Scientist: The target is dynein light chain from Sporadotrichida: MEASDKKQFTSIKTQIEKIVDDKVDEIFKDYNYDGQNAQEKSNQVAEAIVKEAQQLASKNFKLQAIAMVLNKETSGFHLSASCYWDSTQDGNINKKFDKFETFYVIITLFGISRA

The starting minibinder is: SIQEYILEFDPAGEEIEVIIIADPEESKVTITIIQDGRIPTVEITLDPGGRVPMPSIIVVDEDNRVIIRINIEVTISPDGKEITVDIEIDPRIN

Colleague: All the structures and effects here come from computation, not experiment.

Scientist: What does E43→M do? Binder E43 pairs its backbone with target S80.

Colleague: Predicted affinity decreases, so the starting sequence remains the working design. Methionine keeps the backbone pairing, and the contacts don't explain the loss.

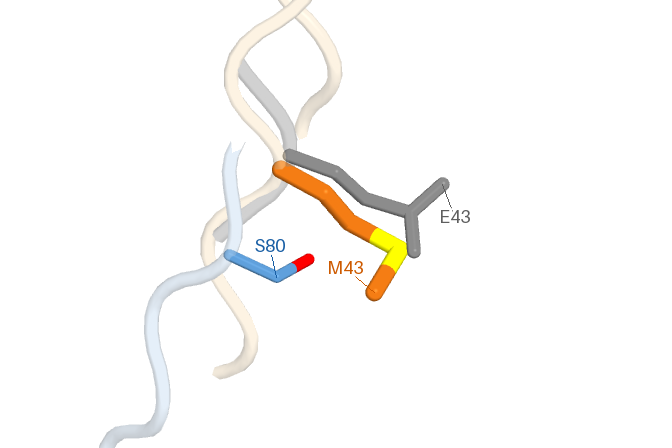
E43→M beside target S80, with the old side chain gray, the new one orange and target residues blue. Dashes in these pictures mark polar contacts in a single prediction; the description keeps to bonds found in a majority of the models.

Scientist: Next door, binder I44 rests against target L79. What about I44→M?

Colleague: It is predicted to be neutral and isn't kept. Methionine touches L79 and also reaches target M68, so another hydrophobic side chain seems to serve equally well.

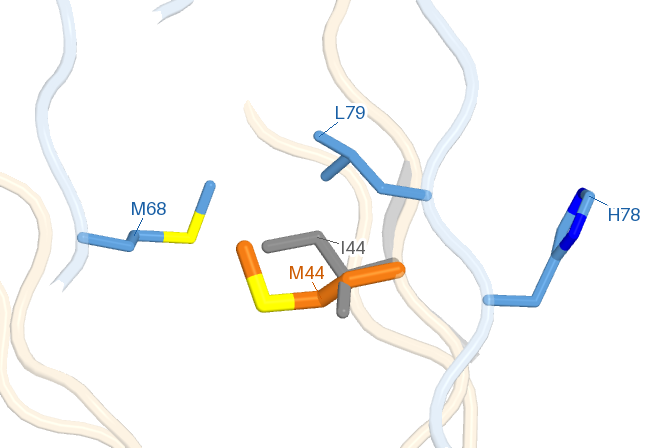
I44→M with target M68, H78 and L79.

Scientist: And I44→E, at that same contact with L79?

Colleague: Predicted affinity falls sharply, and no reliable bound arrangement emerges. Putting a carboxylate among nonpolar side chains probably costs it water without supplying a compensating partner.

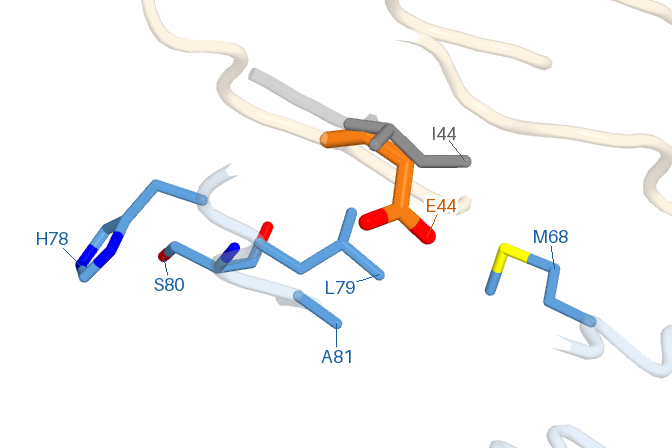
I44→E with target M68, H78, L79, S80 and A81.

Scientist: Take R51→Q with R69→Q. Binder R51 grazes target Y33, while binder R69 lies against target N43 and forms a salt bridge with E47.

Colleague: Predicted affinity holds steady, and neither edit is retained. Q51 has no lasting target contact, and Q69 trades the salt bridge for a hydrogen bond to N43. Neither arginine appears essential.

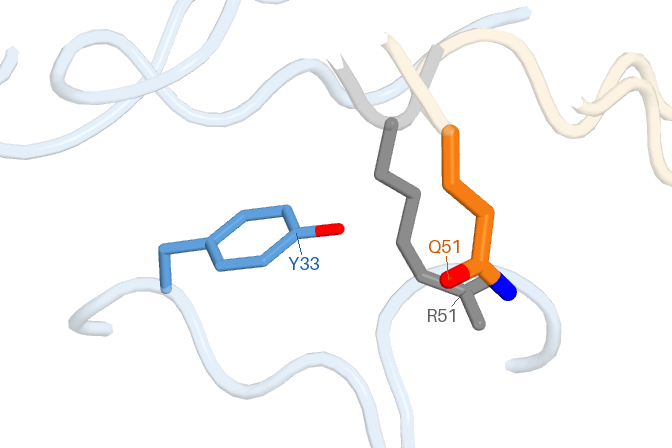
R51→Q beside target Y33.

Scientist: Binder P55 sits against target M68. How does P55→T fare?

Colleague: It is predicted to bind better and becomes the working design. The strand settles differently: T55 hydrogen-bonds to Q39, S42 and N43 on the target's helix, touches A46 and pairs its backbone with A67. Threonine offers a hydroxyl and a backbone NH, both absent from proline, which may suit this polar spot beside a strand edge.

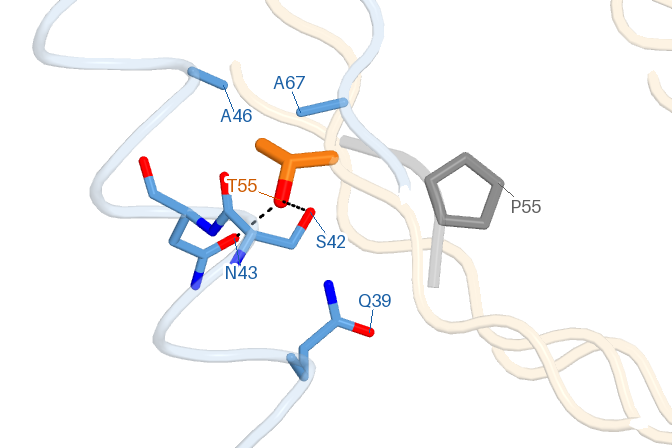
P55→T with target Q39, S42, N43, A46 and A67, the old binder laid onto the new pose.

Scientist: What about L46→F with T55→V? Binder L46 only skims target L70, G76 and F77, and T55 has those helix contacts.

Colleague: The pair is predicted to be deleterious. F46 leans on F77, while V55 lies against M68 with a backbone hydrogen bond to Q39, losing the wider polar network. The missing hydroxyl could be responsible, but this variant doesn't separate the edits.

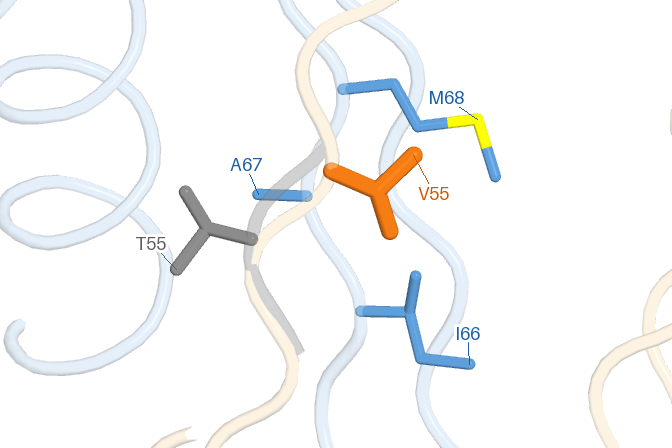
T55→V with target I66, A67 and M68, the old binder laid onto the new pose.

Scientist: Next is Q35→M with R65→Q. Binder Q35 touches target K62 and I112 and hydrogen-bonds to Q64; binder R65 has no persistent target contact.

Colleague: This variant is predicted to bind worse. M35 keeps only the K62 contact, and Q65 remains unengaged. Methionine cannot replace the amide's hydrogen bond, a plausible cause, though the other edit may contribute.

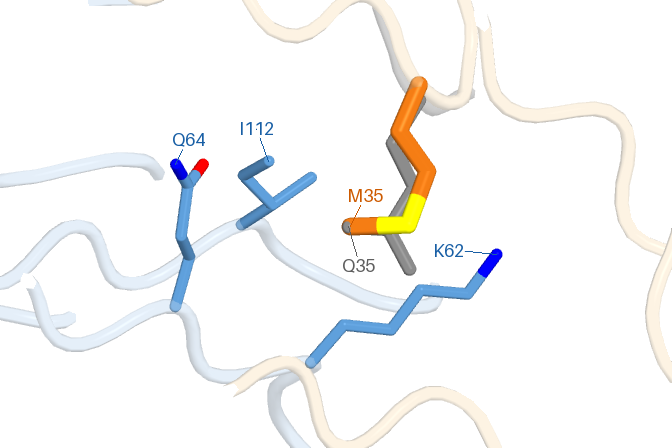
Q35→M with target K62, Q64 and I112.

Scientist: Binder T41 pairs its backbone with target S82. Does T41→V matter?

Colleague: Predicted affinity is about the same, so threonine stays. Valine preserves the pairing, probably because its similar branched shape also suits a strand.

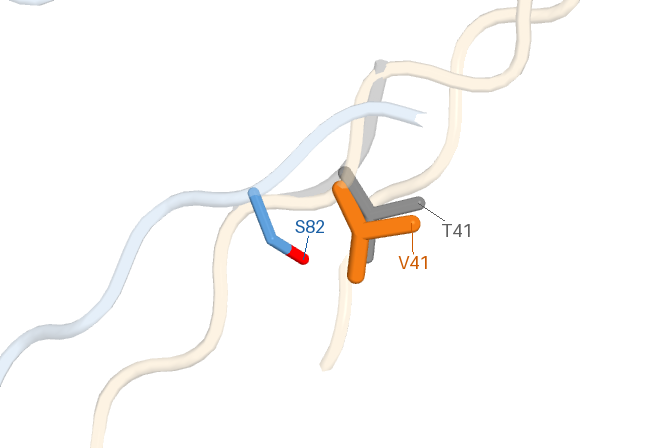
T41→V beside target S82.

Scientist: What about reversing a charge with E62→K? Binder E62, in a loop, touches target S58, K59 and R114.

Colleague: The reversal is predicted to be neutral and is set aside. The lysine's backbone hydrogen-bonds to R114, and binder N64 gains hydrogen bonds to target Q54 and R114. The loop seems able to compensate.

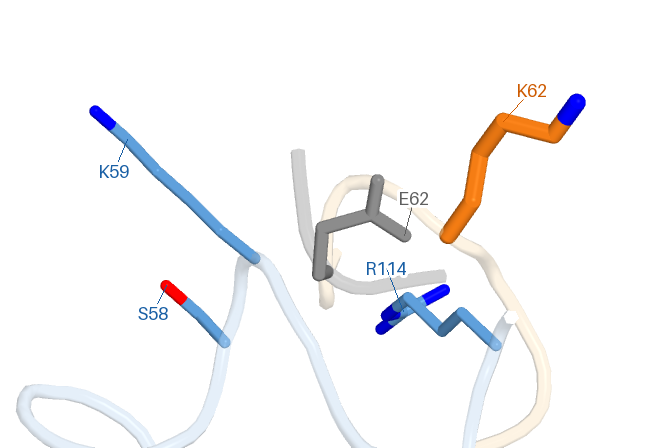
E62→K with target S58, K59 and R114.

Scientist: Binder R38 lies against target C83, W85 and I112, forms a salt bridge with D90 and hydrogen-bonds to the S113 backbone. What happens with R38→Y?

Colleague: Predicted affinity decreases. Tyrosine touches D90 and I112, but the salt bridge and hydrogen bond disappear. An uncharged ring apparently cannot replace arginine's long stem and charged tip.

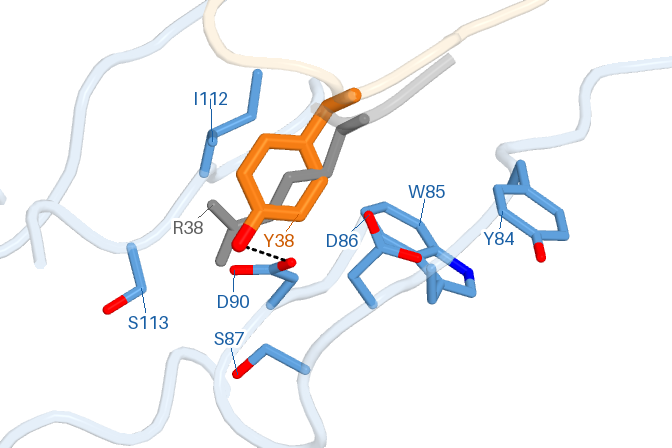
R38→Y with target Y84, W85, D86, S87, D90, I112 and S113.

Scientist: And R38→V, in that same site around W85 and D90?

Colleague: Here too predicted affinity falls. Valine retains contact with W85 and I112 but loses the same polar interactions, suggesting that hydrophobic contact alone is insufficient.

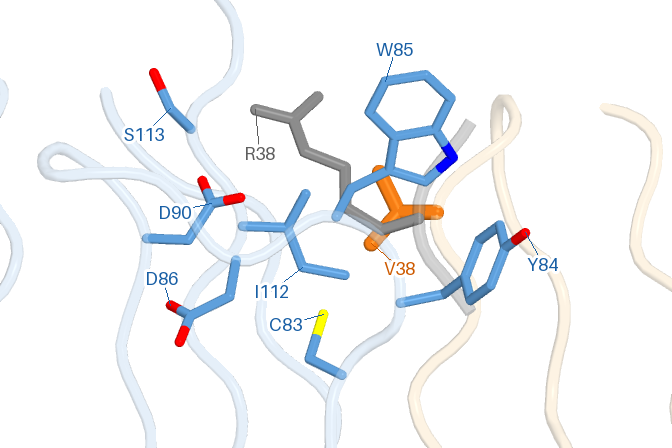
R38→V with target C83, Y84, W85, D86, D90, I112 and S113.

Scientist: How about T55→I alone, replacing the threonine that bonds to target Q39, S42 and N43?

Colleague: It is predicted to bind worse. Like valine, isoleucine rests on target M68 and makes a backbone hydrogen bond to Q39. It has a backbone NH and a branched shape too, so threonine's advantage probably involves its hydroxyl.

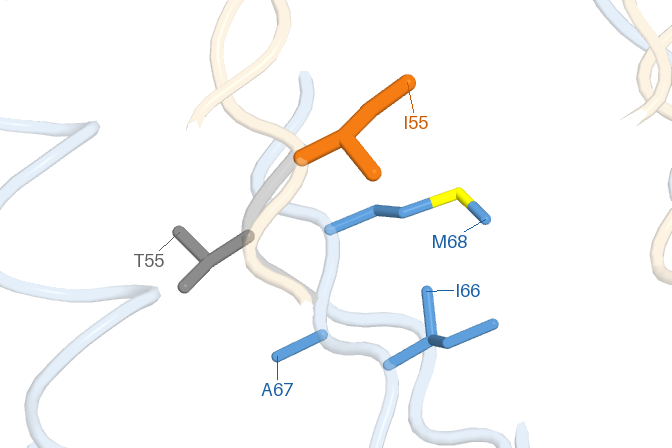
T55→I with target I66, A67 and M68, the old binder laid onto the new pose.

Scientist: Consider P40→Y with L46→F. Binder P40 nestles against target C83 and F110, while L46 brushes L70, G76 and F77.

Colleague: The combination is predicted to be strongly deleterious. Y40 touches F110 and I112 but leaves C83, F46 makes only glancing contact, and binder I33 loses target Q64. Tyrosine may be too bulky here, but neither edit appears alone, so the blame is uncertain.

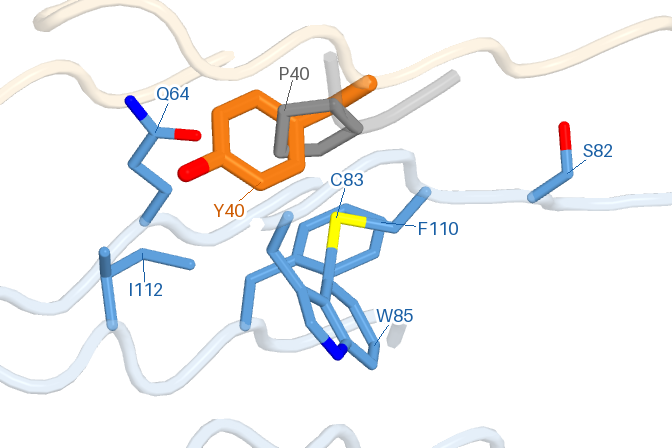
P40→Y with target Q64, S82, C83, W85, F110 and I112.

Scientist: What about E43→D with E62→K? Binder E43 has its backbone pairing with target S80, and E62 touches target S58, K59 and R114.

Colleague: Predicted affinity is essentially unchanged, and neither is adopted. D43 maintains the pairing, while the lysine just grazes R114. Since E62→K alone is also neutral in the predictions, position 43 seems to accept either acid, although it fares worse with methionine.

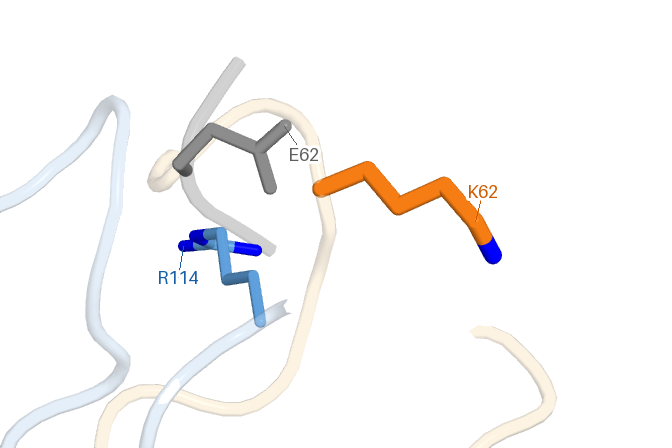
E62→K beside target R114, the old binder laid onto the new pose.

Scientist: Now R38→Y with V42→L. Binder R38 holds the site around target W85 and D90, and V42 contacts target I66 and F110.

Colleague: Predicted affinity falls steeply. Y38 retains only I112, while L42 touches I66, L79 and A81 but leaves F110. The drop exceeds that for R38→Y alone, so leucine probably adds a penalty in this combination, perhaps by fitting the hydrophobic surface less well.

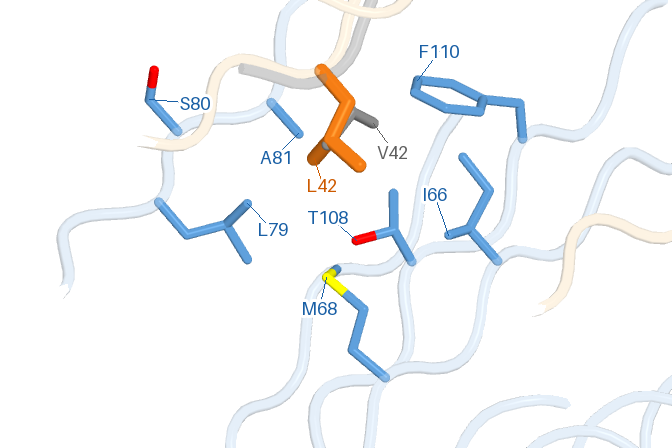
V42→L with target I66, M68, L79, S80, A81, T108 and F110.

Scientist: Binder I39 lies against target Y84. What does I39→W change?

Colleague: It is predicted to be neutral, so isoleucine remains. Tryptophan also rests on Y84, suggesting there is room for a larger ring but little to gain.

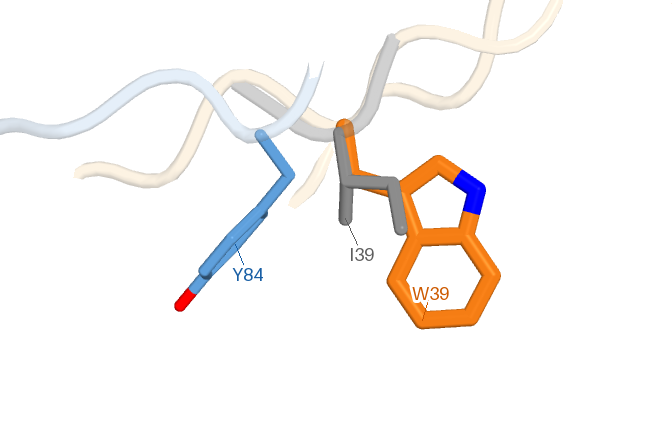
I39→W beside target Y84.

Scientist: Take P53→F with R69→D. Binder P53 touches target A38 and Q39 and pairs its backbone with V69. Binder R69 has its N43 contact and E47 salt bridge.

Colleague: Predicted affinity increases, and both edits join the working design. F53 lies on target M68 and L70, while D69 hydrogen-bonds to N43 despite sitting near the like-charged E47. The strand also shifts: binder M54 now pairs with V69, S56 takes over helix contacts from T55, and T55 faces M68. Covering hydrophobic surface with an aromatic ring could explain the gain, but neither edit can be credited separately.

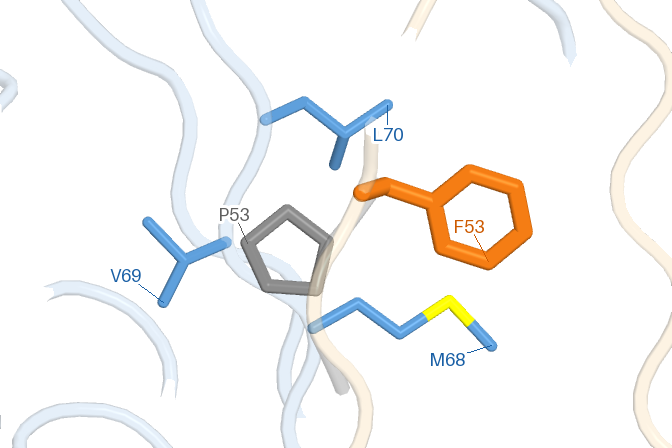
P53→F with target M68, V69 and L70, the old binder laid onto the new pose.

Scientist: What about M54→Y with S56→A? Besides pairing with V69, binder M54 touches target A38 and Q39. Binder S56 hydrogen-bonds to target Q39, S42 and N43 and pairs with A67.

Colleague: Predicted affinity stays level, so the pair isn't carried forward. Y54 adds contact with target G35 and a hydrogen bond to its backbone. A56 loses the helix hydrogen bonds, but both backbone pairings survive. A gain may offset a loss, or both edits may matter little.

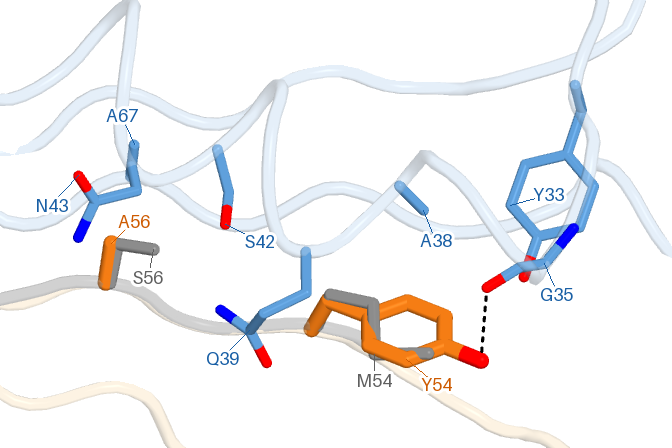
M54→Y and S56→A with target Y33, G35, A38, Q39, S42, N43 and A67.

Scientist: Binder D47 touches target S75 and G76, bonding to the G76 backbone through both its own backbone and its side chain. And D47→E?

Colleague: The edit is predicted to be neutral, and aspartate stays. Glutamate keeps the backbone pairing and contact with G76 but loses the rest, so the side-chain bond seems dispensable.

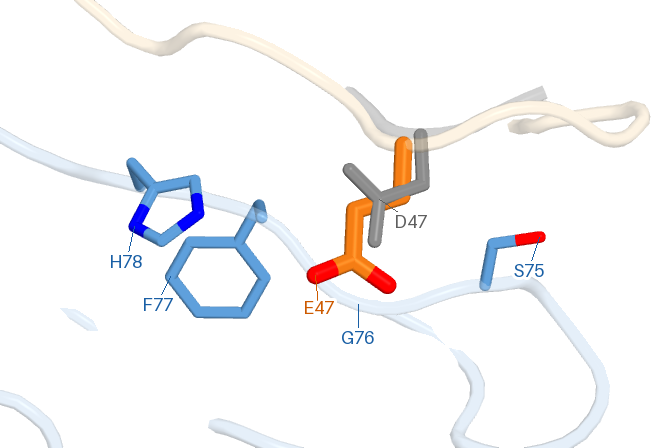
D47→E with target S75, G76, F77 and H78.

Scientist: Which design comes out best overall?

Colleague: The one carrying P53→F, P55→T and R69→D, which is predicted to bind far better than the start, with a confidently modelled interface.

Its sequence is: SIQEYILEFDPAGEEIEVIIIADPEESKVTITIIQDGRIPTVEITLDPGGRVFMTSIIVVDEDNRVIIDINIEVTISPDGKEITVDIEIDPRIN

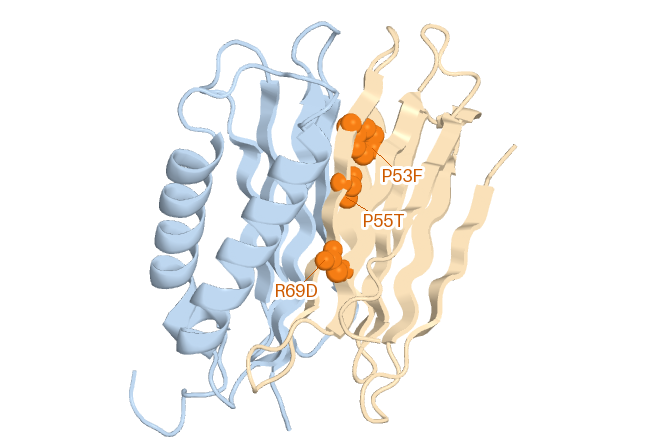
The final complex, with the target pale blue, the binder pale orange and side chains that differ from the start as orange spheres.

Scientist: So what does this target want from a binder?

Colleague: The predictions favor binder strands that pair with its exposed strand edges: positions 39 to 47 along target Y84 to G76, and 54 to 58 along target V69 to A65. Between those edges, they favor hydrophobic side chains, with P40 and V42 kept compact, isoleucine or methionine at 44, and F53, in company with D69, covering target M68 and L70.

Around that core, they favor R38 reaching target D90, an acid at 43 and, less certainly, Q35 bonding to target Q64. Threonine beats proline and isoleucine at 55, although that comparison precedes the strand's later shift. Binder positions 39, 41, 47 and 62 tolerate the replacements tried. The things to avoid, in these predictions, are a negative charge at 44, losing arginine at 38 and, on the evidence of paired edits only, extra bulk at 40, 42 or 46.